Substitutions in an antibody Fv against a single-stranded DNA-binding protein

The target was a single-stranded DNA-binding protein from Bacteroidia.

Target sequence: MLKLILSGALGNDAEVKEVGGSKVINFSVAVSMDYKDKDGKRVEKTEWVKAVMWRDQSSKIADYLKKGKKVLIEGVPESEGYQSKDGDIRSALTVKVKEVEFLN

Starting Fv, numbered sequentially along each chain: VH: EVQLVQSGAEVKKPGSSVKVSCKASGYTSMYAAYSWVRQAPGQGLEWMGEIGIGVNKAYYAQKFQGRVTITADESTSTAYMELSSLRSEDTAVYYCARGDVRTADYFEYWGQGTLVTVSS VL: NFMLTQPHSVSESPGKTVTISCTRSSGSISSNFVQWYQQRPGSAPTTVIYRNNERPSGVPDRFSGSIDSSSNSASLTISGLKTEDEADYYCQSFDSSLDSIVFGGGTKLTVL

Predicted starting complex, target first:
């Protein structure tokens, strides 16, 4: 069993695609990893996670998933290797979302 | 436990409007979606539209587009359905029903129904 | 645009099993989830099956739902019939072309 739990803010409005008889809802989540250095100075650090969520075509949950919305999500993580346009090898963290909670 | 309590029966004349309320007691949820479903005498169920509380956005069945307005007041936990330009065929029991946008598009709670009679 | 067709009425004796069909007129029954509602006379509907075959809390396991792609239909099956099961039953699905919930015409179940 492999699970990922995170909280963060949406970086973009969710995109909805229809695949067969389902909705595929895609969005990115900015996870704050800020810390203080040795001198007590705040250092900003943001980790980005790609979220993928499957729902029935009747679902309206994507209307709740707008840029800046704060969420807590749980799902199954997957890492992907890819090559950037500059030729660098990079990785992306993706989560297949099982549960979502809205944080106000 | 959540209970949905609707406003009382109404008698209306053709061409007028009716506004039915649906007050939720118990737990208030930003995930709530309220649907309105009507049932003419001796007939089946007909979906009219819904409102999602967390986005304050209404969705309407094509048949009722332009005649129905669905709203909500989050501070009082009350949803409303207003149907305009009433005709005799709008005589029905109007139900509100509540689901949760996170889990399934099914109606976990139903109001008791509000009879609206349209007669001259 | 599609319709959901149910038999107008069905009847069966206490203790027996009944199946109520819900046939989709166009497109696949599998394209969208099917829900089932029970409505006793003078009462609001209640959900007995959602997402084709799941039961809400408090619904007895003698209620079950199924999908048959070959007949393009959904079915509600009630085993061990009780007199309290006498009600109208509605299937419901979603029409993505109309962005709308669609109900079947309803079936009156009589327990003799």
């Amino acid at each position: 069993m492999l699970k990922l739990i995170l909280s963060g803010a949406l970086g973009n409005d969710a995109e909805v695609k229809e695949v067969g008889g389902s909705k595929v809802i895609n969005f990115s989540v900015a996870v704050s990893m800020d810390y203080k250095d040795k001198d007590g100075k705040r250092v900003e650090k943001t980790e980005w996670v790609k979220a993928v969520m499957w729902r029935d075509q009747s679902s309206k949950i994507a209307d709740y998933l707008k840029k800046g919305k704060k969420v807590l999500i749980e799902g199954v993580p997957e890492s992907e290797g890819y090559q950037s346009k500059d030729g660098d090898i990079r990785s992306a963290l993706t989560v297949k979302v099982k549960e979502v909670e809205f944080l106000n | 436990e959540v209970q949905l309590v609707q406003s009382g029966a109404e008698v209306k004349k053709p061409g007028s409007s009716v506004k039915v309320s649906c007050k939720a007691s118990g737990y208030t949820s930003m995930y709530a979606a309220y649907s309105w479903v009507r049932q003419a005498p001796g007939q089946g169920l007909e979906w009219m539209g819904e409102i999602g509380i967390g986005v304050n956005k209404a969705y309407y069945a094509q048949k009722f587009q332009g005649r129905v307005t669905i709203t909500a007041d989050e501070s009082t936990s009350t949803a409303y359905m207003e149907l305009s330009s009433l005709r005799s065929e709008d005589t029905a029991v109007y139900y509100c029903a509540r689901g949760d946008v996170r889990t399934a598009d099914y109606f976990e709670y139903w109001g008791q129904g509000t009879l609206v009679t349209v007669s001259s | 645009n599609f319709m959901l067709t149910q038999p107008h009425s069905v009847s069966e004796s206490p203790g027996k099993t009944v199946t109520i069909s819900c046939t989709r007129s166009s497109g696949s029954i599998s394209s969208n989830f099917v829900q089932w509602y029970q409505q006793r006379p003078g009462s609001a509907p209640t959900t007995v099956i959602y997402r084709n075959n799941e039961r809400p809390s408090g619904v007895p396991d003698r209620f079950s739902g199924s999908i048959d792609s070959s007949s393009n239909s959904a079915s509600l099956t009630i085993s061990g019939l009780k007199t309290e099961d006498e009600a109208d039953y509605y299937c419901q699905s979603f029409d993505s072309s109309l962005d709308s919930i669609v109900f079947g015409g309803g079936t009156k179940l009589t327990v003799l």

Every structure and change in binding described here was a computed prediction rather than a measurement.

The first mutant combined heavy-chain M30Y with light-chain F33K. The methionine had rested against target F102, while the phenylalanine lay on target D56 and hydrogen-bonded to it through its backbone. The modelled interface improved, and this mutant became the running best. Heavy-chain Y30 and Y31 now both lay against target Y64, and the latter gained hydrogen bonds to target K69 and the N104 backbone while losing one to the F102 backbone. The lysine only grazed target D56, although its charge suited that acidic neighbour. Either substitution could have supplied the gain.

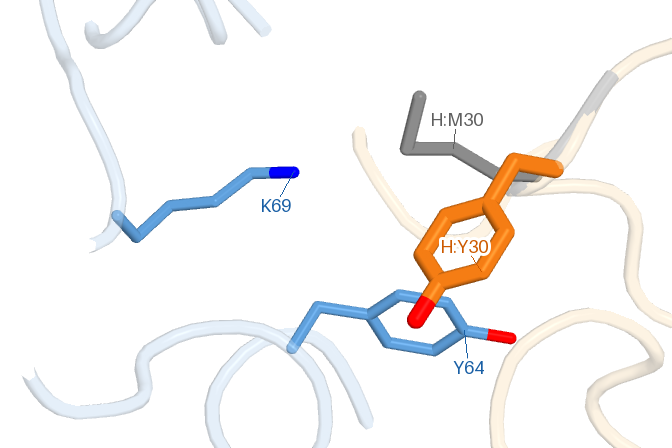
Heavy-chain M30Y near target Y64 and K69, with the old binder laid onto the new pose, the old side chain gray, the new one orange and target residues blue. In every panel, a dashed line is a polar contact in that particular model; a bond that most other predictions lack is treated as absent in the text.

Heavy-chain Y59L replaced a CDR-H2 tyrosine that leaned on target K60 and hydrogen-bonded to target D63, both helical residues. The predicted effect was strongly negative. The mutant could not be placed reliably on the target, so its contacts were unknown. Leucine is shorter and has no hydroxyl, which suggested that the bond to D63 mattered.

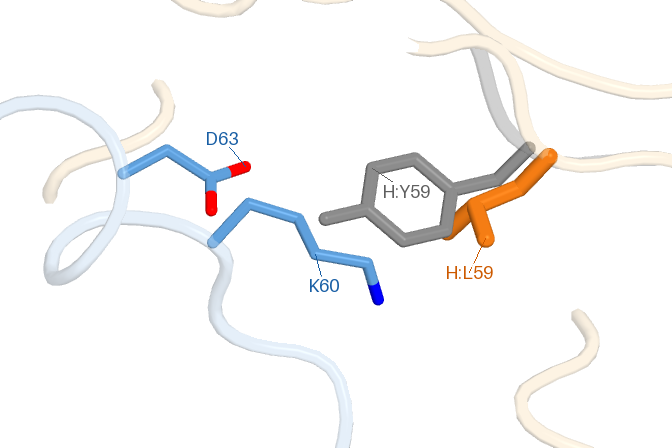
Heavy-chain Y59L laid onto the earlier pose, beside target K60 and D63.

In CDR-H3, heavy-chain V101L lengthened a side chain that touched target Y64. This mutant came out behind in the prediction. The leucine kept that contact, reached target K60 and formed a backbone hydrogen bond with it, but heavy-chain Y31 lost its bonds to target K69 and N104. The extra bulk may have shifted the binder at the expense of contacts elsewhere.

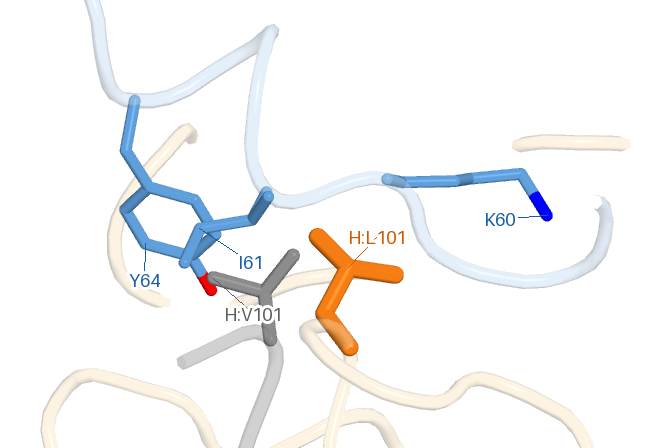
Heavy-chain V101L with target K60, I61 and Y64.

Heavy-chain Y30L exchanged the CDR-H1 ring lying on target Y64 for a branched aliphatic group. The modelled interaction got weaker. Like the original methionine, leucine settled on target F102, and heavy-chain Y31 gave up target Y64, K69 and N104 to regain its bond to the F102 backbone. An aromatic ring at this position seemed better able to engage Y64.

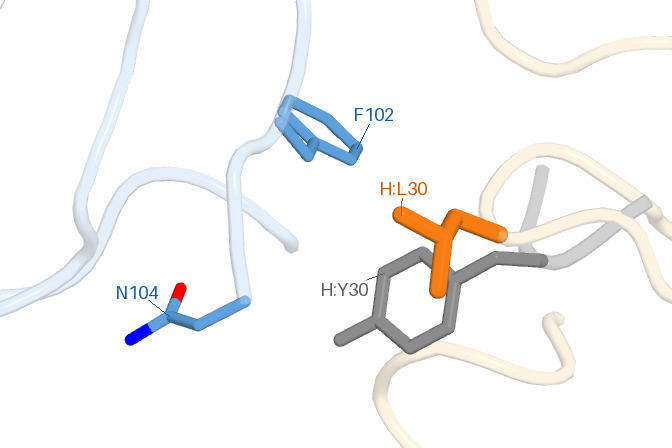
Heavy-chain Y30L near target F102 and N104, with the old binder laid onto the new pose.

Heavy-chain Y30F was paired with light-chain F94S. The tyrosine had contacted target Y64, and the CDR-L3 phenylalanine had covered Q57 and S58 in a target loop. The modelled interface deteriorated sharply, and no trustworthy pose emerged. Losing an entire ring from the light chain was a greater chemical change than losing a hydroxyl from the heavy chain, but this pair alone could not assign the blame.

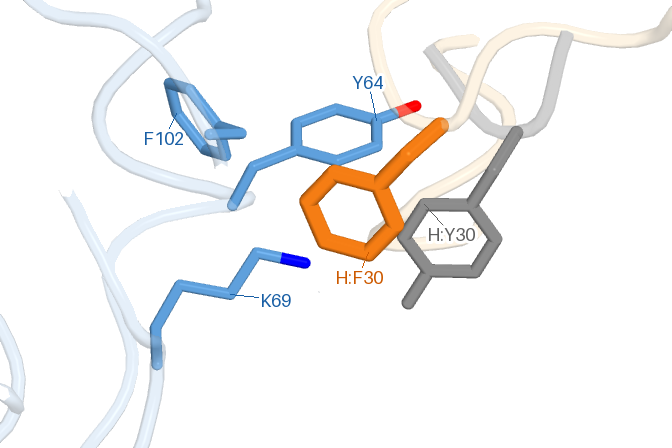
Heavy-chain Y30F laid onto the earlier pose, with target Y64, K69 and F102.

Another mutant joined heavy-chain V101Y, at the valine touching target Y64, to light-chain D99E, at an aspartate salt-bridged to target K60. It came out far behind in the prediction. The tyrosine spread across target S59, K60, I61 and Y64, while the glutamate lacked the bridge and sat near the like charge of target E18. Both crowding and repulsion could have contributed.

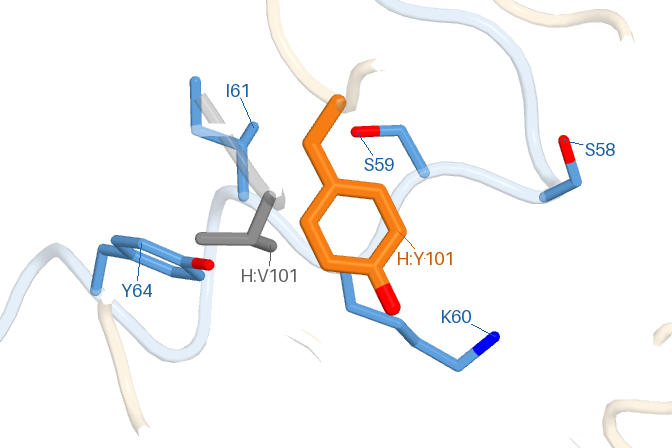
Heavy-chain V101Y among target S58, S59, K60, I61 and Y64.

Heavy-chain G54M and A104H enlarged two small residues. The glycine backbone had hydrogen-bonded to target Y64, whereas the alanine had no consistent partner. The predicted effect was strongly negative. The binder's position was too uncertain for contacts to be read. Possibly CDR-H2 needed the backbone freedom of glycine, or one of the larger side chains found no room.

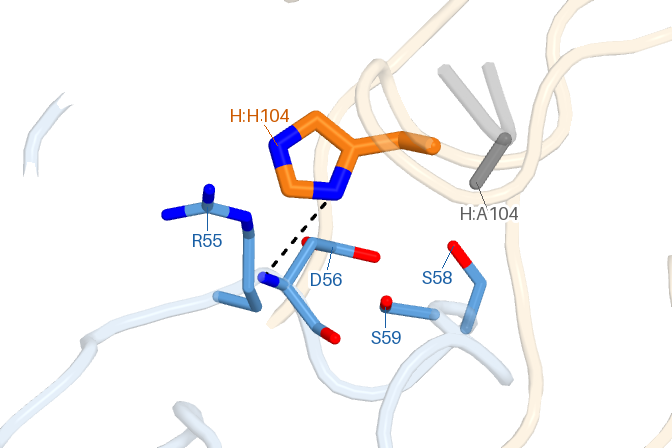
Heavy-chain A104H with target R55, D56, S58 and S59.

Heavy-chain Y59F removed only the hydroxyl from the tyrosine that lay on target K60 and bonded to target D63. The modelled interaction got much weaker, with no dependable placement of the binder. Because keeping the ring did not rescue what leucine had lost, the hydroxyl and its bond to the D63 carboxylate were the likeliest requirement.

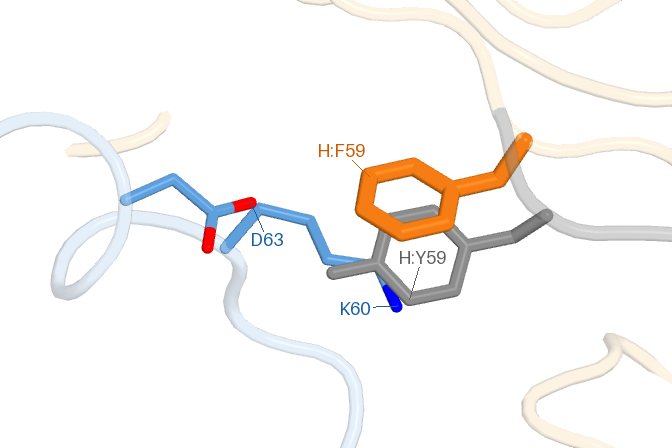
Heavy-chain Y59F beside target K60 and D63.

Heavy-chain Y31P replaced a tyrosine that touched target Y64, K69 and F102 and hydrogen-bonded to K69 and the N104 backbone. The mutant came out ahead in the prediction and became the running best. Proline kept only the contacts with target Y64 and F102. Elsewhere, the heavy-chain I53 backbone bonded to target Y64, and heavy-chain R102 moved from target F102 to I61 and the V100 backbone. A compact, rigid residue may have let the surrounding loops settle more favorably, outweighing the lost hydrogen bonds.

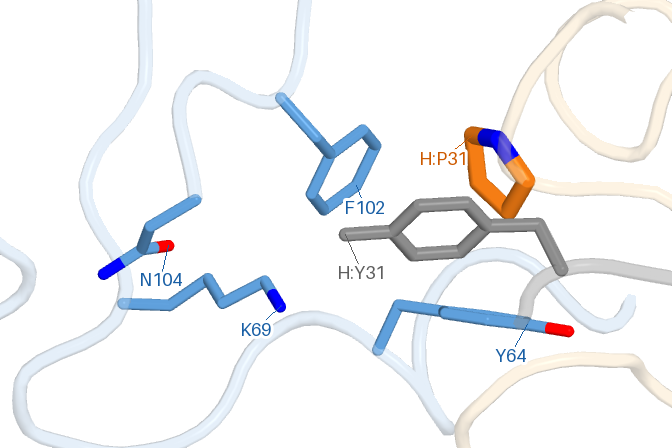
Heavy-chain Y31P with target Y64, K69, F102 and N104.

Light-chain D99E, this time alone, added a methylene to the aspartate paired with target K60. The predicted effect was about neutral, and the substitution was not kept. The glutamate found no lasting partner, and heavy-chain R102 lost its bond to target V100. The salt bridge therefore seemed dispensable, which cast suspicion on heavy-chain V101Y in the earlier pair, although the background had since changed.

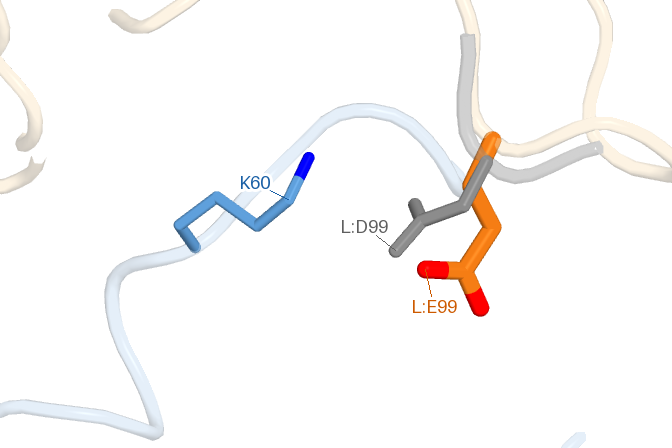
Light-chain D99E beside target K60.

Heavy-chain D105S came with light-chain I101W. The aspartate had sat close to another negative charge, target D56, and the isoleucine had made no regular contact. The modelled interface improved, and both substitutions entered the running best. Serine stayed clear of the target, while tryptophan reached target S58. Light-chain R51 gained a salt bridge to target D56, and heavy-chain Y106 bonded to the target K60 backbone. Relief of repulsion and added packing were both plausible causes, and their shares could not be separated.

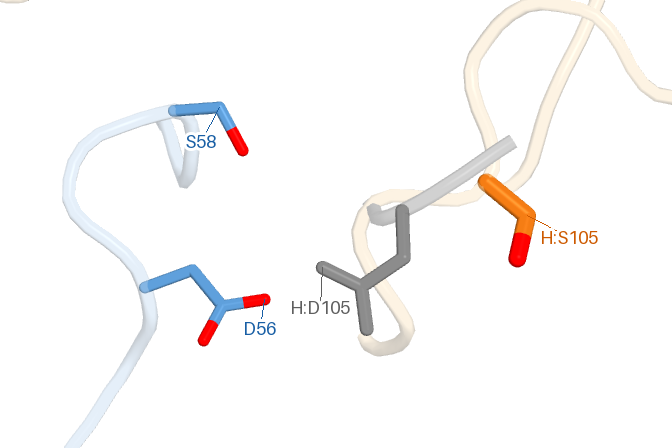
Heavy-chain D105S near target D56 and S58.

Heavy-chain V55H and V101F put rings in place of two valines, the first against target D63 and Y64 and the second against target I61 and Y64. The modelled interaction got much weaker. Both rings retained those partners, and the phenylalanine added target K60, but heavy-chain Y106 lost its bonds to the target S58 and K60 backbones. The result fitted the idea of limited room at heavy-chain position 101, though the histidine may also have hurt.

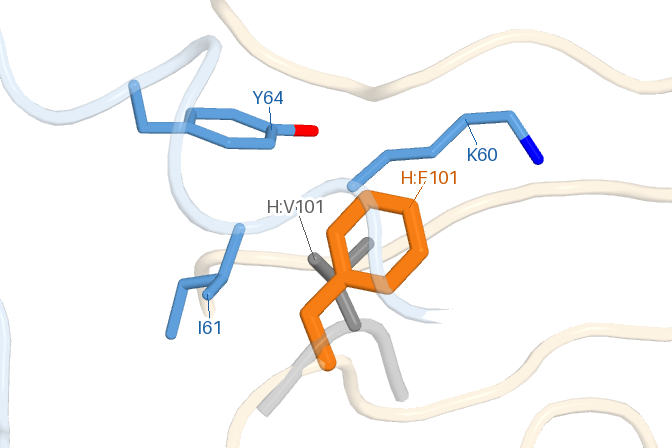
Heavy-chain V101F with target K60, I61 and Y64.

Light-chain F94S, now on its own, removed the ring covering target Q57 and S58. The predicted effect was negative. Serine merely brushed S58, heavy-chain Y106 lost its bond to that residue, and target K60 traded its bridge with light-chain D99 for one with heavy-chain E50. The broad ring probably supported this target loop in a way that a small polar group could not.

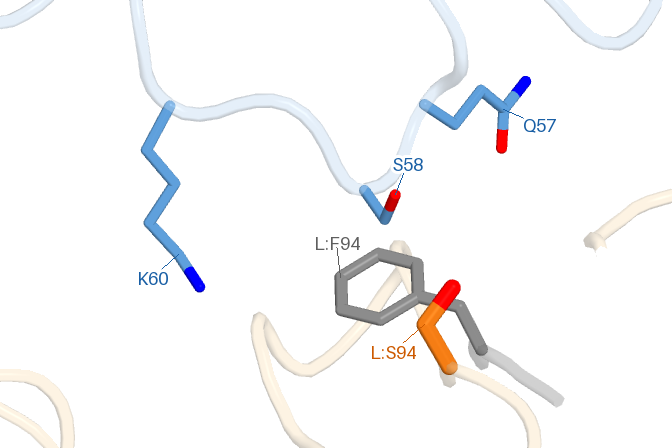
Light-chain F94S near target Q57, S58 and K60.

Light-chain R51H and F94T altered the arginine bridged to target D56 and the same ring over target Q57 and S58. The mutant came out far behind in the prediction. Histidine made no stable contact, threonine touched only S58, and heavy-chain Y106 lost its hold on the target backbone. Removing charge pairing and aromatic packing from one target loop probably compounded the damage.

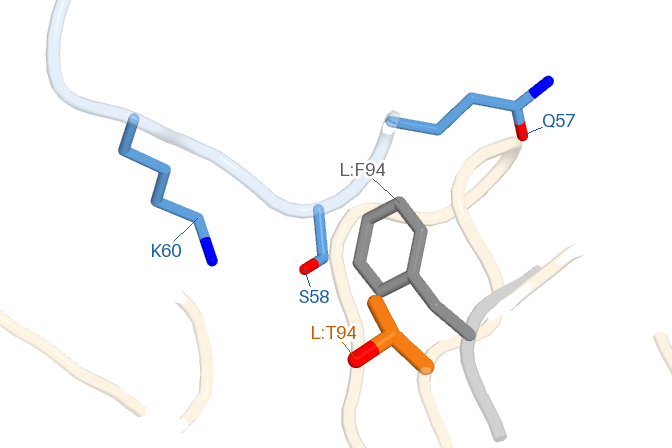
Light-chain F94T near target Q57, S58 and K60.

Heavy-chain R102G was combined with light-chain N32R. The original arginine had rested on target I61, and the asparagine had only skimmed target Q57. The modelled interface deteriorated. Glycine hardly reached target R55 and I61. The new arginine lay against target Q57 and bonded to the target G21 backbone, but light-chain R51 lost its bridge to target D56. The new contacts apparently did not repay the lost packing and charge pairing.

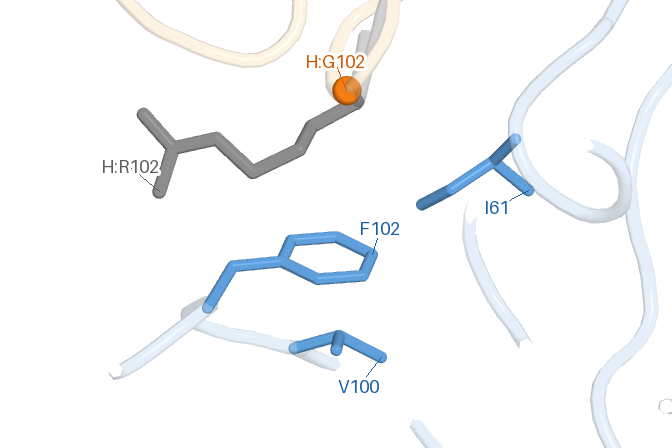
Heavy-chain R102G with target I61, V100 and F102.

Heavy-chain G52L added a side chain where glycine had made only glancing contact with target Y64. The mutant came out about level in the prediction and was not carried forward. Leucine touched target K60, D63 and Y64, while heavy-chain V55 lost contact with D63, and K60 again switched from light-chain D99 to heavy-chain E50. The gains and losses appeared to cancel.

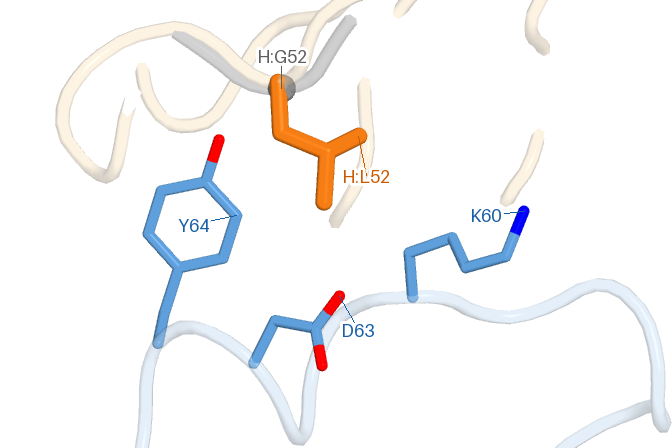
Heavy-chain G52L among target K60, D63 and Y64.

Heavy-chain Y30F and Y106T changed one tyrosine lying on target Y64 and another bonded to the target S58 and K60 backbones. The modelled interaction was essentially unchanged, so the running best stood. Phenylalanine touched both target Y64 and F102, while threonine had no persistent contact. Either neither tyrosine hydroxyl was essential, or a gain at one site masked a loss at the other.

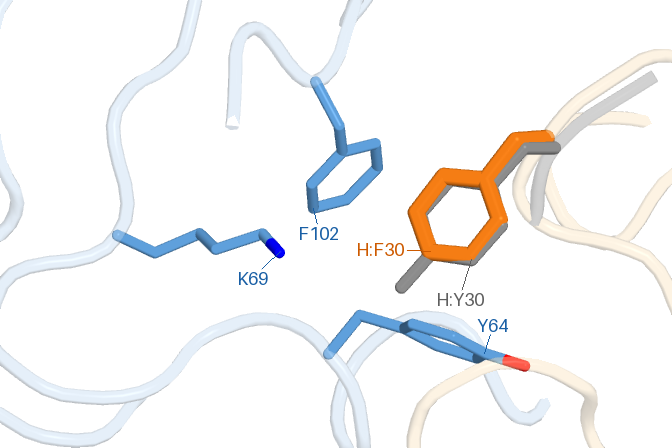
Heavy-chain Y30F with target Y64, K69 and F102.

Heavy-chain Y30W accompanied light-chain S96P. The tyrosine had contacted target Y64, and the serine had both touched and hydrogen-bonded to target Q57. The predicted effect was about neutral, and neither substitution was kept. Tryptophan spanned target Y64 and F102, and proline stayed against Q57 without the hydrogen bond. This again suggested that heavy-chain position 30 accepted different aromatic rings.

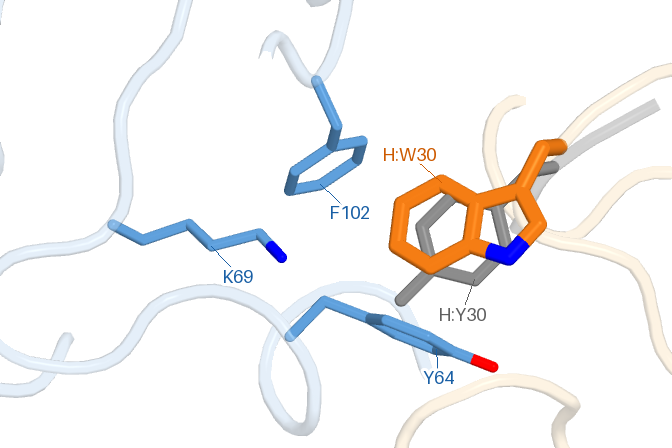
Heavy-chain Y30W with target Y64, K69 and F102.

The best design overall carried heavy-chain M30Y, Y31P and D105S with light-chain F33K and I101W. It came out far ahead of the start in the prediction, with a confidently modelled interface in which light-chain K33 and R51 both formed salt bridges to target D56.

Final sequence: VH: EVQLVQSGAEVKKPGSSVKVSCKASGYTSYPAAYSWVRQAPGQGLEWMGEIGIGVNKAYYAQKFQGRVTITADESTSTAYMELSSLRSEDTAVYYCARGDVRTASYFEYWGQGTLVTVSS VL: NFMLTQPHSVSESPGKTVTISCTRSSGSISSNKVQWYQQRPGSAPTTVIYRNNERPSGVPDRFSGSIDSSSNSASLTISGLKTEDEADYYCQSFDSSLDSWVFGGGTKLTVL

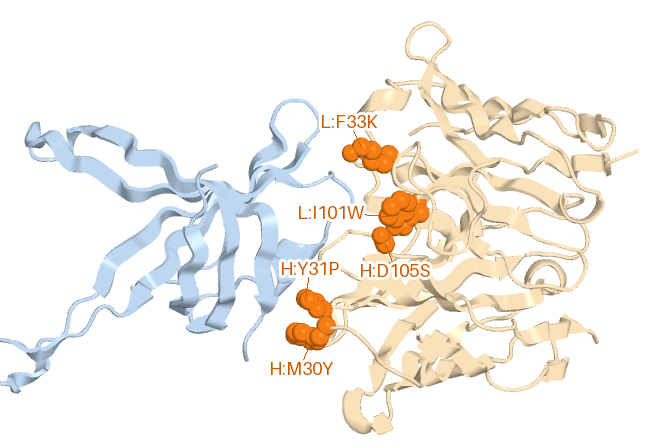
The whole final complex, with the target pale blue, the binder pale orange and the side chains that differ from the start as orange spheres.

Taken together, the predictions favored a heavy chain fitted closely around the target's helical K60, I61, D63 and Y64. On that chain, they preferred an aromatic residue at position 30 against target Y64, proline at 31 against target Y64 and F102, and a compact valine at 101. The clearest requirement was heavy-chain Y59, with its hydroxyl on target D63. Heavy-chain K57 also paired with that aspartate, while heavy-chain V55 and R102 supplied packing, though none of these was varied alone.

Along the target loop from D56 to S58, the predictions favored designs with positive charges at light-chain positions 33 and 51, broad rings at light-chain positions 94 and 101, and a neutral residue at heavy-chain position 105. They argued against enlarging heavy-chain V101, adding bulk at heavy-chain G54 and A104 together, removing the heavy-chain Y59 hydroxyl or shrinking light-chain F94. An acid beside target D56 also appeared best avoided.